Interviewer: The target is a copper-binding protein from Acidobacteriota: MTRRACATVLLVALALTGISGHEKFKIVGSIVTVHATQLDVKAVDGATYEIDMNETMQVMQGLKKLPQSVLRPGLQVTVDALGHDMFDLEAVLVTLQQK

The starting nanobody, numbered sequentially along the chain, is: QVQLVESGGGLVQAGGSLRLSCAASGYSISDYSMGWFRQAPGKEREGVAAMHYLGGGALYADSVKGRFTISRDKGKNTVYLQMDSLKPEDTATYYCAAGLRPSGRGRYDQWGQGTQVTVSS

Predicted structure:
């Protein structure tokens, strides 16, 4: 059974742990573009988020760790990110939606 | 060289409207994500609105959603920020920014000088 949850991005921001101003964000959507150091995700709220990524970002599907090279346009993902605000995000974990 | 120049700032009463412009030269804005950022004295710079280079829905900060609208005119190579229902807390220097994406760099790395918006109560 599958359900979509909207507004996930906003609720995670309440984890006000950023003493340096960083907050936690959760973006649920589909990948639009994969660049060398950036992932673009069109979220369920209709906005497109530009999220920095680097070699330390993990990719998971269920309990399985996957290489970053599996990321491509069209994949349904949840991105856990840190940022100053939603315009300055760095991805920590990308979770692919299970089939 | 790429240059971004903001204009349209000024003093306005609460509840009023302003339209900011960001004229770009040295490249086509169609190839870049464009955004507006602002900074009030003593506060960190914050994002206001952005348009992805591939289009789609614009991203807005929660504090401005429903009041501000980002748009662009490709023929004038210009990005706009329509600001309606202005509040004193919108007082800030507003900056236009472009996300350069050569070789996979998509962060905002081109910035204008800024234009002041002051909203009086």
């Amino acid at each position: 059974m599958t359900r979509r949850a909207c507004a996930t991005v906003l609720l995670v921001a309440l984890a006000l742990t950023g003493i340096s101003g960083h907050e936690k964000f959760k973006i649920v959507g589909s990948i639009v573009t994969v660049h060398a150091t950036q992932l673009d995700v069109k979220a369920v709220d209709g906005a497109t988020y530009e999220i920095d990524m680097n070699e330390t970002m993990q990719v998971m599907q269920g309990l399985k760790k996957l290489p970053q090279s599996v990321l491509r346009p069209g994949l349904q993902v949840t991105v856990d990110a840190l940022g100053h605000d939603m315009f300055d995000l760095e991805a920590v974990l990308v979770t692919l939606q299970q089939k | 060289q790429v240059q971004l120049v903001e204009s349209g700032g000024g003093l306005v009463q609460a509840g009023g409207s302003l339209r900011l412009s960001c004229a770009a030269s040295g490249y086509s804005i169609s190839d870049y994500s464009m955004g507006w950022f602002r900074q009030a004295p003593g506060k960190e710079r914050e994002g206001v609105a952005a348009m992805h280079y591939l289009g789609g829905g614009a991203l807005y900060a929660d504090s401005v959603k429903g009041r501000f609208t980002i748009s662009r005119d490709k023929g004038k190579n210009t990005v706009y920020l329509q600001m309606d229902s202005l509040k004193p807390e919108d007082t800030a220097t507003y900056y236009c920014a472009a996300g350069l994406r050569p070789s996979g760099r998509g962060r905002y790395d081109q910035w204008g000088q800024g234009t002041q918006v002051t909203v009086s109560s």

Designer: Every structure and outcome here is computed, and none is measured in an assay.

Interviewer: Does changing the binder's glycine 55 to asparagine and glycine 57 to serine make it bind more or less avidly?

Designer: More avidly, by prediction, so this variant becomes the incumbent, the design to beat. Both CDR2 glycines only graze the target. Asn55 now hydrogen-bonds to target Thr48, and Ser57 to that residue's backbone and side chain. Small polar groups seem to suit this exposed strand, though the changes share the credit.

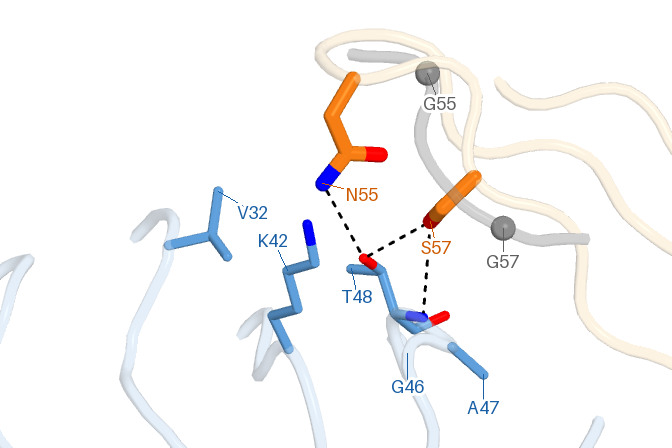
Glycine 55 to asparagine and glycine 57 to serine near target Thr48, with old side chains gray, new ones orange and target residues blue. Only one of the repeated predictions is pictured each time, with dashes for its possible hydrogen bonds; the description keeps to bonds found in a majority of the models.

Interviewer: Asparagine 55 to serine with serine 57 to valine: gain, loss or neutral?

Designer: A large predicted loss. No reliable pose emerges. Valine has no hydroxyl to continue Ser57's bonds to target Thr48, and serine may be too short to replace Asn55.

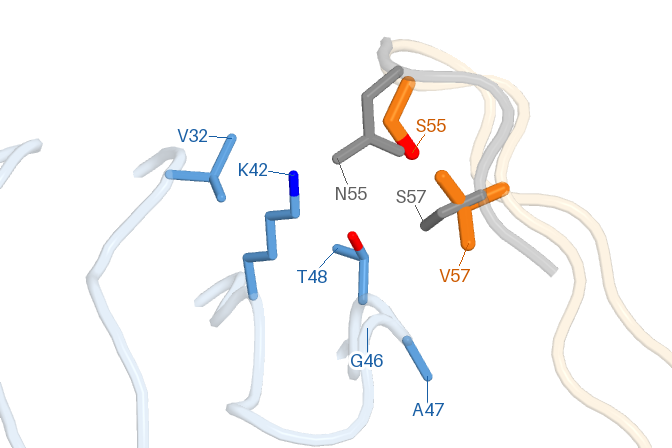
Asparagine 55 to serine and serine 57 to valine near target Ala47 and Thr48.

Interviewer: Would I regret ordering serine 57 to glycine with tyrosine 108 to serine?

Designer: Probably; predicted binding gets worse. Gly57 gives up the hydrogen bonds to target Thr48. In CDR3, Tyr108 only brushes target Glu50 and Phe87, and serine makes no lasting contact. The lost bonds are the likelier cause.

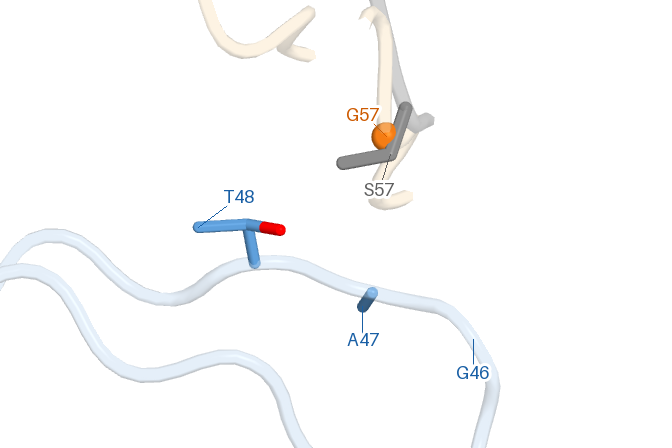
Serine 57 to glycine beside target Gly46, Ala47 and Thr48.

Interviewer: Is serine 33 to alanine with arginine 107 to glutamine an improvement on the incumbent?

Designer: No, a predicted step backward, with an uncertain pose. Alanine cannot keep the hydrogen bond from CDR1's Ser33 to target Glu50, and neutral glutamine cannot keep Arg107's salt bridge with target Asp52. Either could matter on this acidic surface.

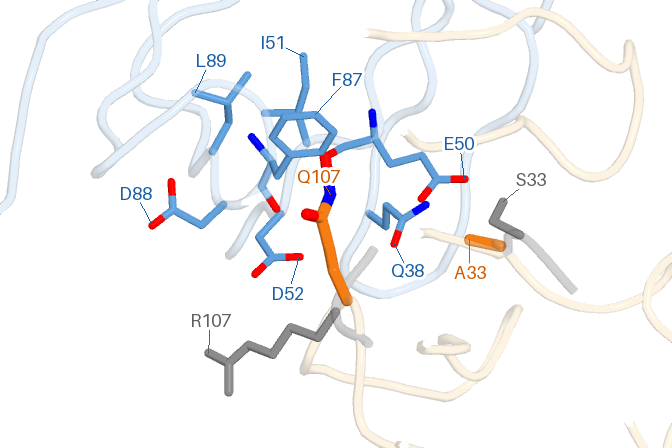
Serine 33 to alanine and arginine 107 to glutamine near target Glu50 and Asp52.

Interviewer: True or false: serine 33 to tyrosine changes binding very little.

Designer: False; predicted binding deteriorates sharply, and no convincing pose remains. Tyrosine also has a hydroxyl, but on a large ring that probably cannot fit where serine meets target Glu50.

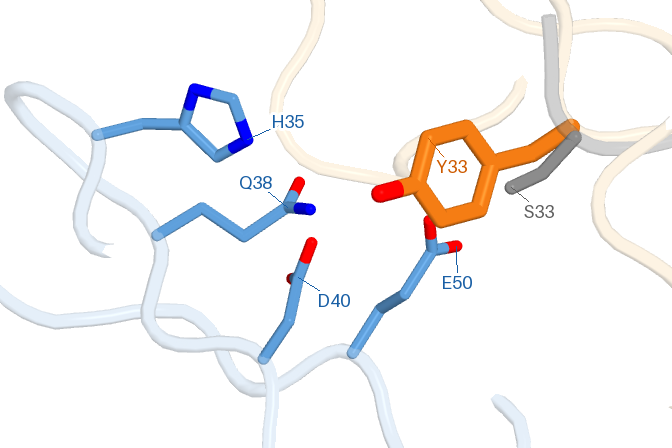
Serine 33 to tyrosine, laid onto the earlier design's pose, near target Gln38, Asp40 and Glu50.

Interviewer: Is binding lost with leucine 59 to valine and glycine 104 to histidine?

Designer: Yes, predicted binding declines. Leu59 rests against target Ala47, Tyr49, Met86 and Phe87, and the shorter valine no longer reaches Ala47. Binder residue 104, in CDR3, only skims target Thr37 either way. Poorer filling of the hydrophobic patch is plausible, but histidine may contribute.

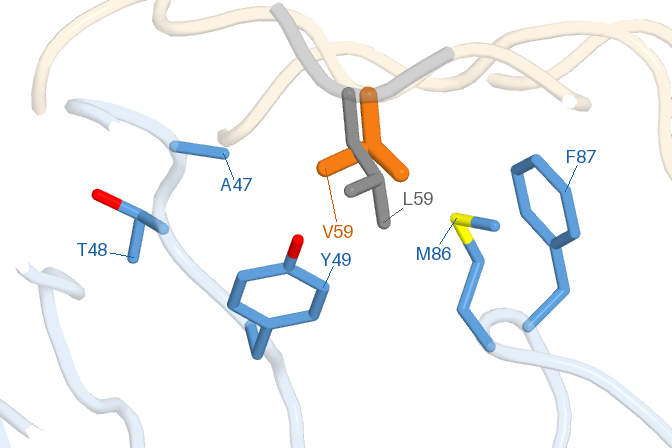
Leucine 59 to valine among target Ala47, Tyr49, Met86 and Phe87.

Interviewer: Does serine 33 to lysine bind more or less avidly than the incumbent?

Designer: Less avidly, in the prediction. Lysine replaces the hydrogen bond to target Glu50 with a salt bridge and packing, and hydrogen-bonds to target Gln38. However, binder His52 stops packing against target Asp40. The long side chain may disturb its neighbours more than its charge helps.

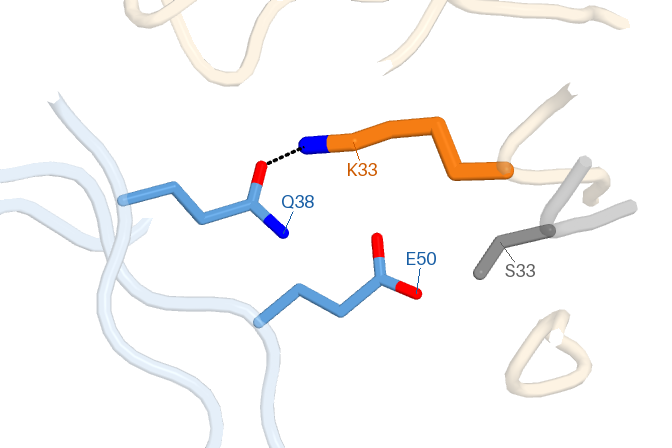
Serine 33 to lysine beside target Gln38 and Glu50.

Interviewer: How would you label leucine 54 to valine with serine 57 to glycine?

Designer: A predicted loss. Val54 settles against target Val32, which leucine hardly reaches. But Gly57 again forfeits the bonds to target Thr48, and the binder's framework Phe37 loses its packing with target Phe87. The new contact apparently cannot compensate.

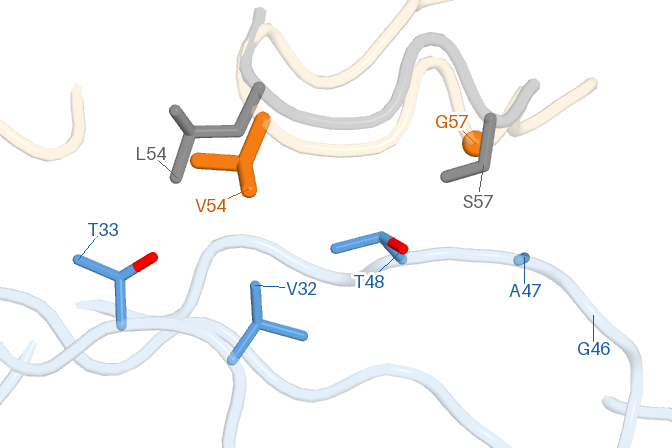
Leucine 54 to valine and serine 57 to glycine near target Val32 and Thr48.

Interviewer: Is histidine 52 to arginine with glycine 104 to leucine an order I'd regret?

Designer: Probably; predicted binding gets much worse, with no dependable pose. His52, in CDR2, hydrogen-bonds to target Asp40 and lies against Asp40, Thr48 and Glu50, while Gly104 has little contact to lose. That points toward the arginine, though this pair cannot establish it.

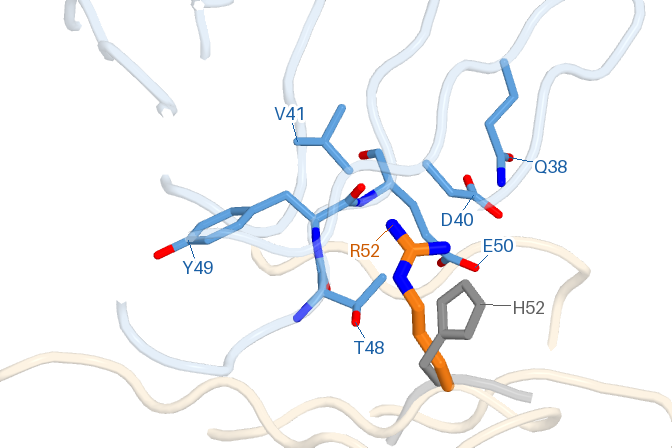
Histidine 52 to arginine, laid onto the earlier design's pose, near target Asp40, Thr48 and Glu50.

Interviewer: Does histidine 52 to arginine alone improve on the incumbent?

Designer: No, it is a large predicted step backward, again without a trustworthy pose, so arginine alone is enough to do the damage. A positive charge looks attractive between target Asp40 and Glu50, but a long, flexible chain presumably cannot reproduce the ring's fit.

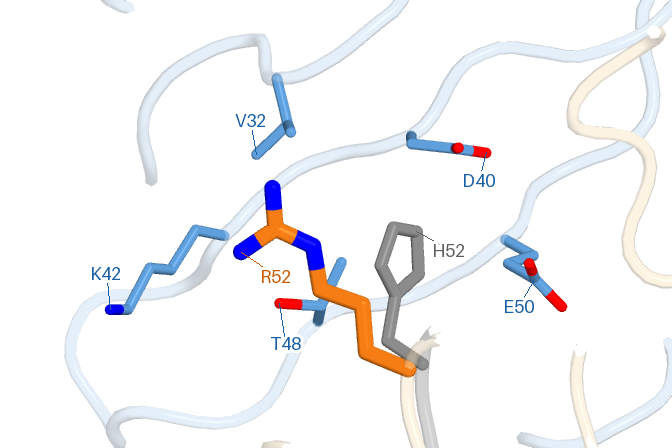
Histidine 52 to arginine, laid onto the earlier design's pose, near target Asp40, Lys42 and Glu50.

Interviewer: True or false: asparagine 55 to isoleucine makes little difference.

Designer: False; modelled binding deteriorates. Isoleucine leans on target Thr48 instead of hydrogen-bonding to it. Binder Ser57 also loses its bond to that residue's backbone, and Leu59 its contact with target Ala47, suggesting that the loop sits less well.

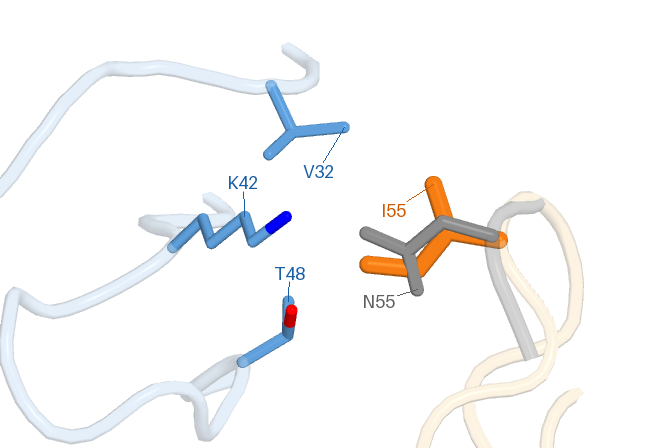
Asparagine 55 to isoleucine near target Val32, Lys42 and Thr48.

Interviewer: Is binding lost with asparagine 55 to serine and leucine 59 to proline?

Designer: Yes, predicted binding declines steeply, and the pose becomes unreliable. The variant removes both the amide that bonds to target Thr48 and the leucine covering the hydrophobic patch. Proline may also distort the binder's backbone, but the effects cannot be separated.

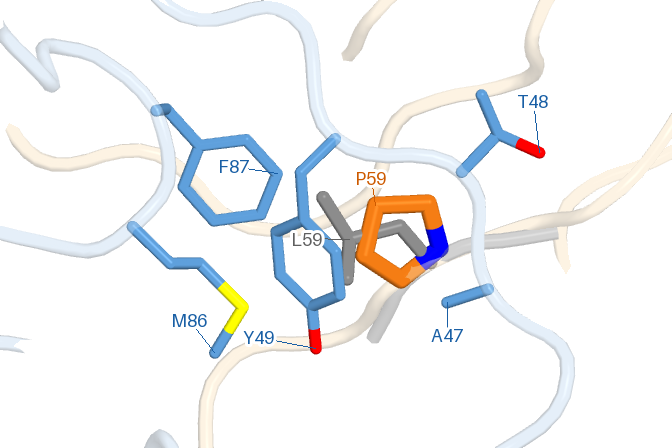
Leucine 59 to proline beside target Tyr49, Met86 and Phe87.

Interviewer: More avid or less with tyrosine 53 to serine and tyrosine 108 to glutamate?

Designer: Far less avid, by prediction, with no credible pose. Serine is probably too short for Tyr53's hydrogen bond to target His35. Glutamate brings negative charge to a position bordering target Glu50, which could repel it.

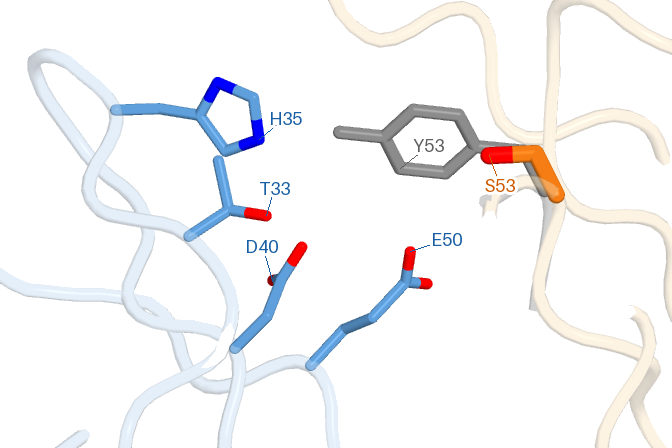
Tyrosine 53 to serine, laid onto the earlier design's pose, near target Thr33 and His35.

Interviewer: Gain, loss or neutral for histidine 52 to tyrosine?

Designer: A predicted gain, making this the new incumbent. Tyrosine keeps histidine's packing and its hydrogen bond to target Asp40, then reaches further to touch target Val32 and hydrogen-bond to target Thr33. A longer ring with a polar tip seems to fit well, even though binder Tyr53 loses its bond to target His35.

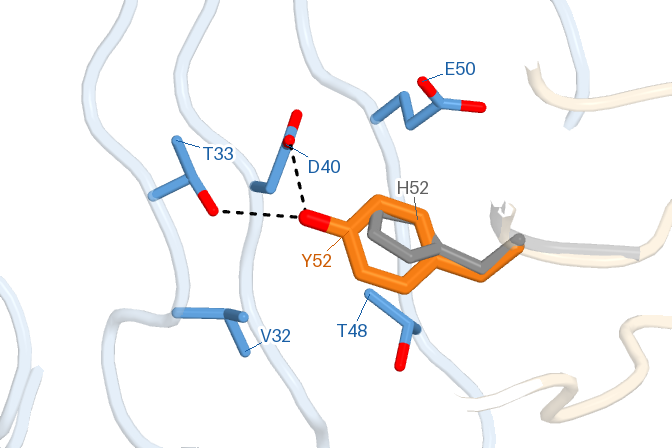
Histidine 52 to tyrosine among target Val32, Thr33, Asp40, Thr48 and Glu50.

Interviewer: Would I regret tyrosine 52 to phenylalanine?

Designer: Probably; computed binding gets worse. The ring packs as before, but without the hydroxyl the bonds to target Thr33 and Asp40 vanish. Binder Tyr53 regains target His35, while Asn55 loses its bond to target Thr48 and Ser57 its bond to that backbone. Since only the hydroxyl differs, it appears to help seat the loop.

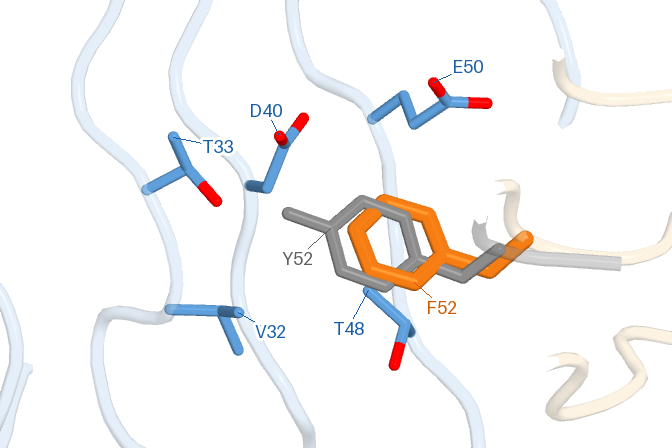
Tyrosine 52 to phenylalanine near target Thr33 and Asp40.

Interviewer: Is serine 33 to threonine with alanine 58 to leucine an improvement?

Designer: Yes, a predicted improvement, and both changes enter the incumbent. Threonine keeps the hydrogen bond to target Glu50 and adds packing there, probably through its methyl group. Binder residue 58, in CDR2, only grazes target Ala47 before and after. Elsewhere, binder Asn55 and Arg101 lose bonds to target Thr48 and Gln38, respectively. Threonine offers the more visible explanation, but neither change is isolated.

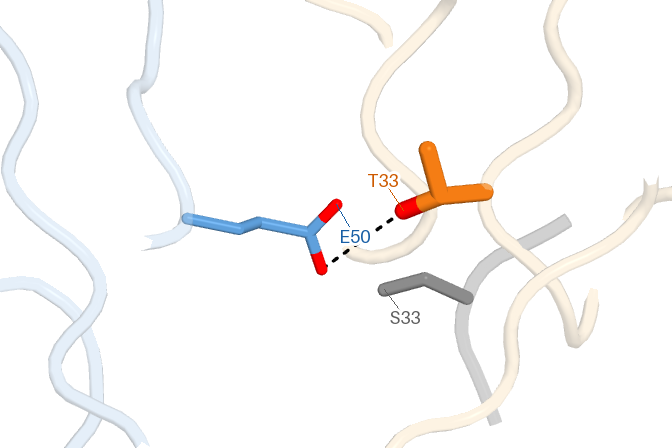
Serine 33 to threonine beside target Glu50.

Interviewer: True or false: tyrosine 52 to histidine with leucine 58 to alanine leaves binding much the same.

Designer: False; predicted binding deteriorates. Histidine still bonds to target Asp40 but loses its packing there, along with the reach to target Val32 and Thr33. Binder residue 58 stays marginal, and Asn55 recovers its bond to target Thr48. The smaller ring is the likely cause, though leucine's removal may count too.

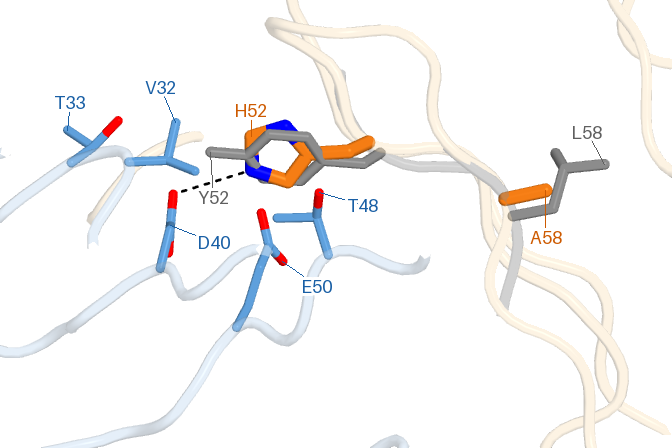
Tyrosine 52 to histidine and leucine 58 to alanine, with target Val32, Thr33, Asp40, Thr48 and Glu50.

Interviewer: Is binding lost with alanine 50 to isoleucine and glycine 104 to leucine?

Designer: Yes, predicted binding falls sharply. Ile50, in CDR2, contacts target Phe87 as alanine does, but binder Phe37 loses that partner. Leu104 lacks glycine's backbone hydrogen bond to target Thr37. Meanwhile, binder Ser103 picks up such a bond, Pro102 meets target His35, and Asn55 regains target Thr48. Crowding is possible, but these contacts do not explain so large a drop.

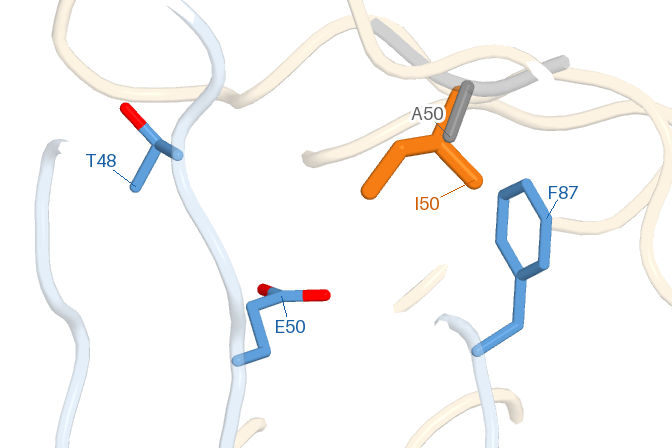
Alanine 50 to isoleucine near target Thr48, Glu50 and Phe87.

Interviewer: Which design comes out best overall?

Designer: The one carrying Thr33, Tyr52, Asn55, Ser57 and Leu58. It is predicted to bind far better than the start, with moderate confidence in its interface.

Its sequence is: QVQLVESGGGLVQAGGSLRLSCAASGYSISDYTMGWFRQAPGKEREGVAAMYYLNGSLLYADSVKGRFTISRDKGKNTVYLQMDSLKPEDTATYYCAAGLRPSGRGRYDQWGQGTQVTVSS

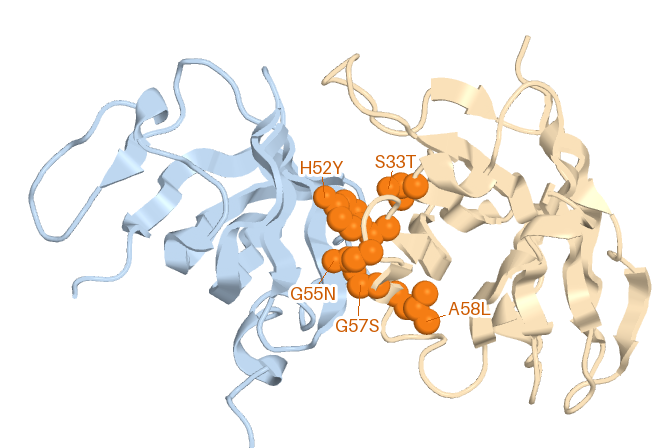
The whole final complex, with the target pale blue, the binder pale orange and side chains that differ from the start as orange spheres.

Interviewer: What does this target want from a binder?

Designer: The predictions favor closely fitted hydroxyl groups along its strands. That means tyrosine at binder position 52, bonding to target Thr33 and Asp40; a small side chain such as threonine at 33, facing target Glu50; and serine at 57, holding target Thr48. Asparagine fares better than isoleucine at 55, although its own bond is absent from the final model.

They also favor keeping binder Leu59 on the hydrophobic patch around target Tyr49, Met86 and Phe87, with Ala50 and Phe37 against that same Phe87. Binder Arg107 supplies a salt bridge to target Asp52, and Gly104 a backbone bond to target Thr37, though these positions, like 50 and 59, change only in pairs. The framework's Glu44 and Gly47 hydrogen-bond to target His84 and Asp85 and go untested.

The things to avoid are long or bulky side chains at binder position 33, arginine or phenylalanine at 52, and losing the hydroxyl at 57. Acidic as this surface is, the predictions favor shape and well-placed hydrogen bonds over added positive charge.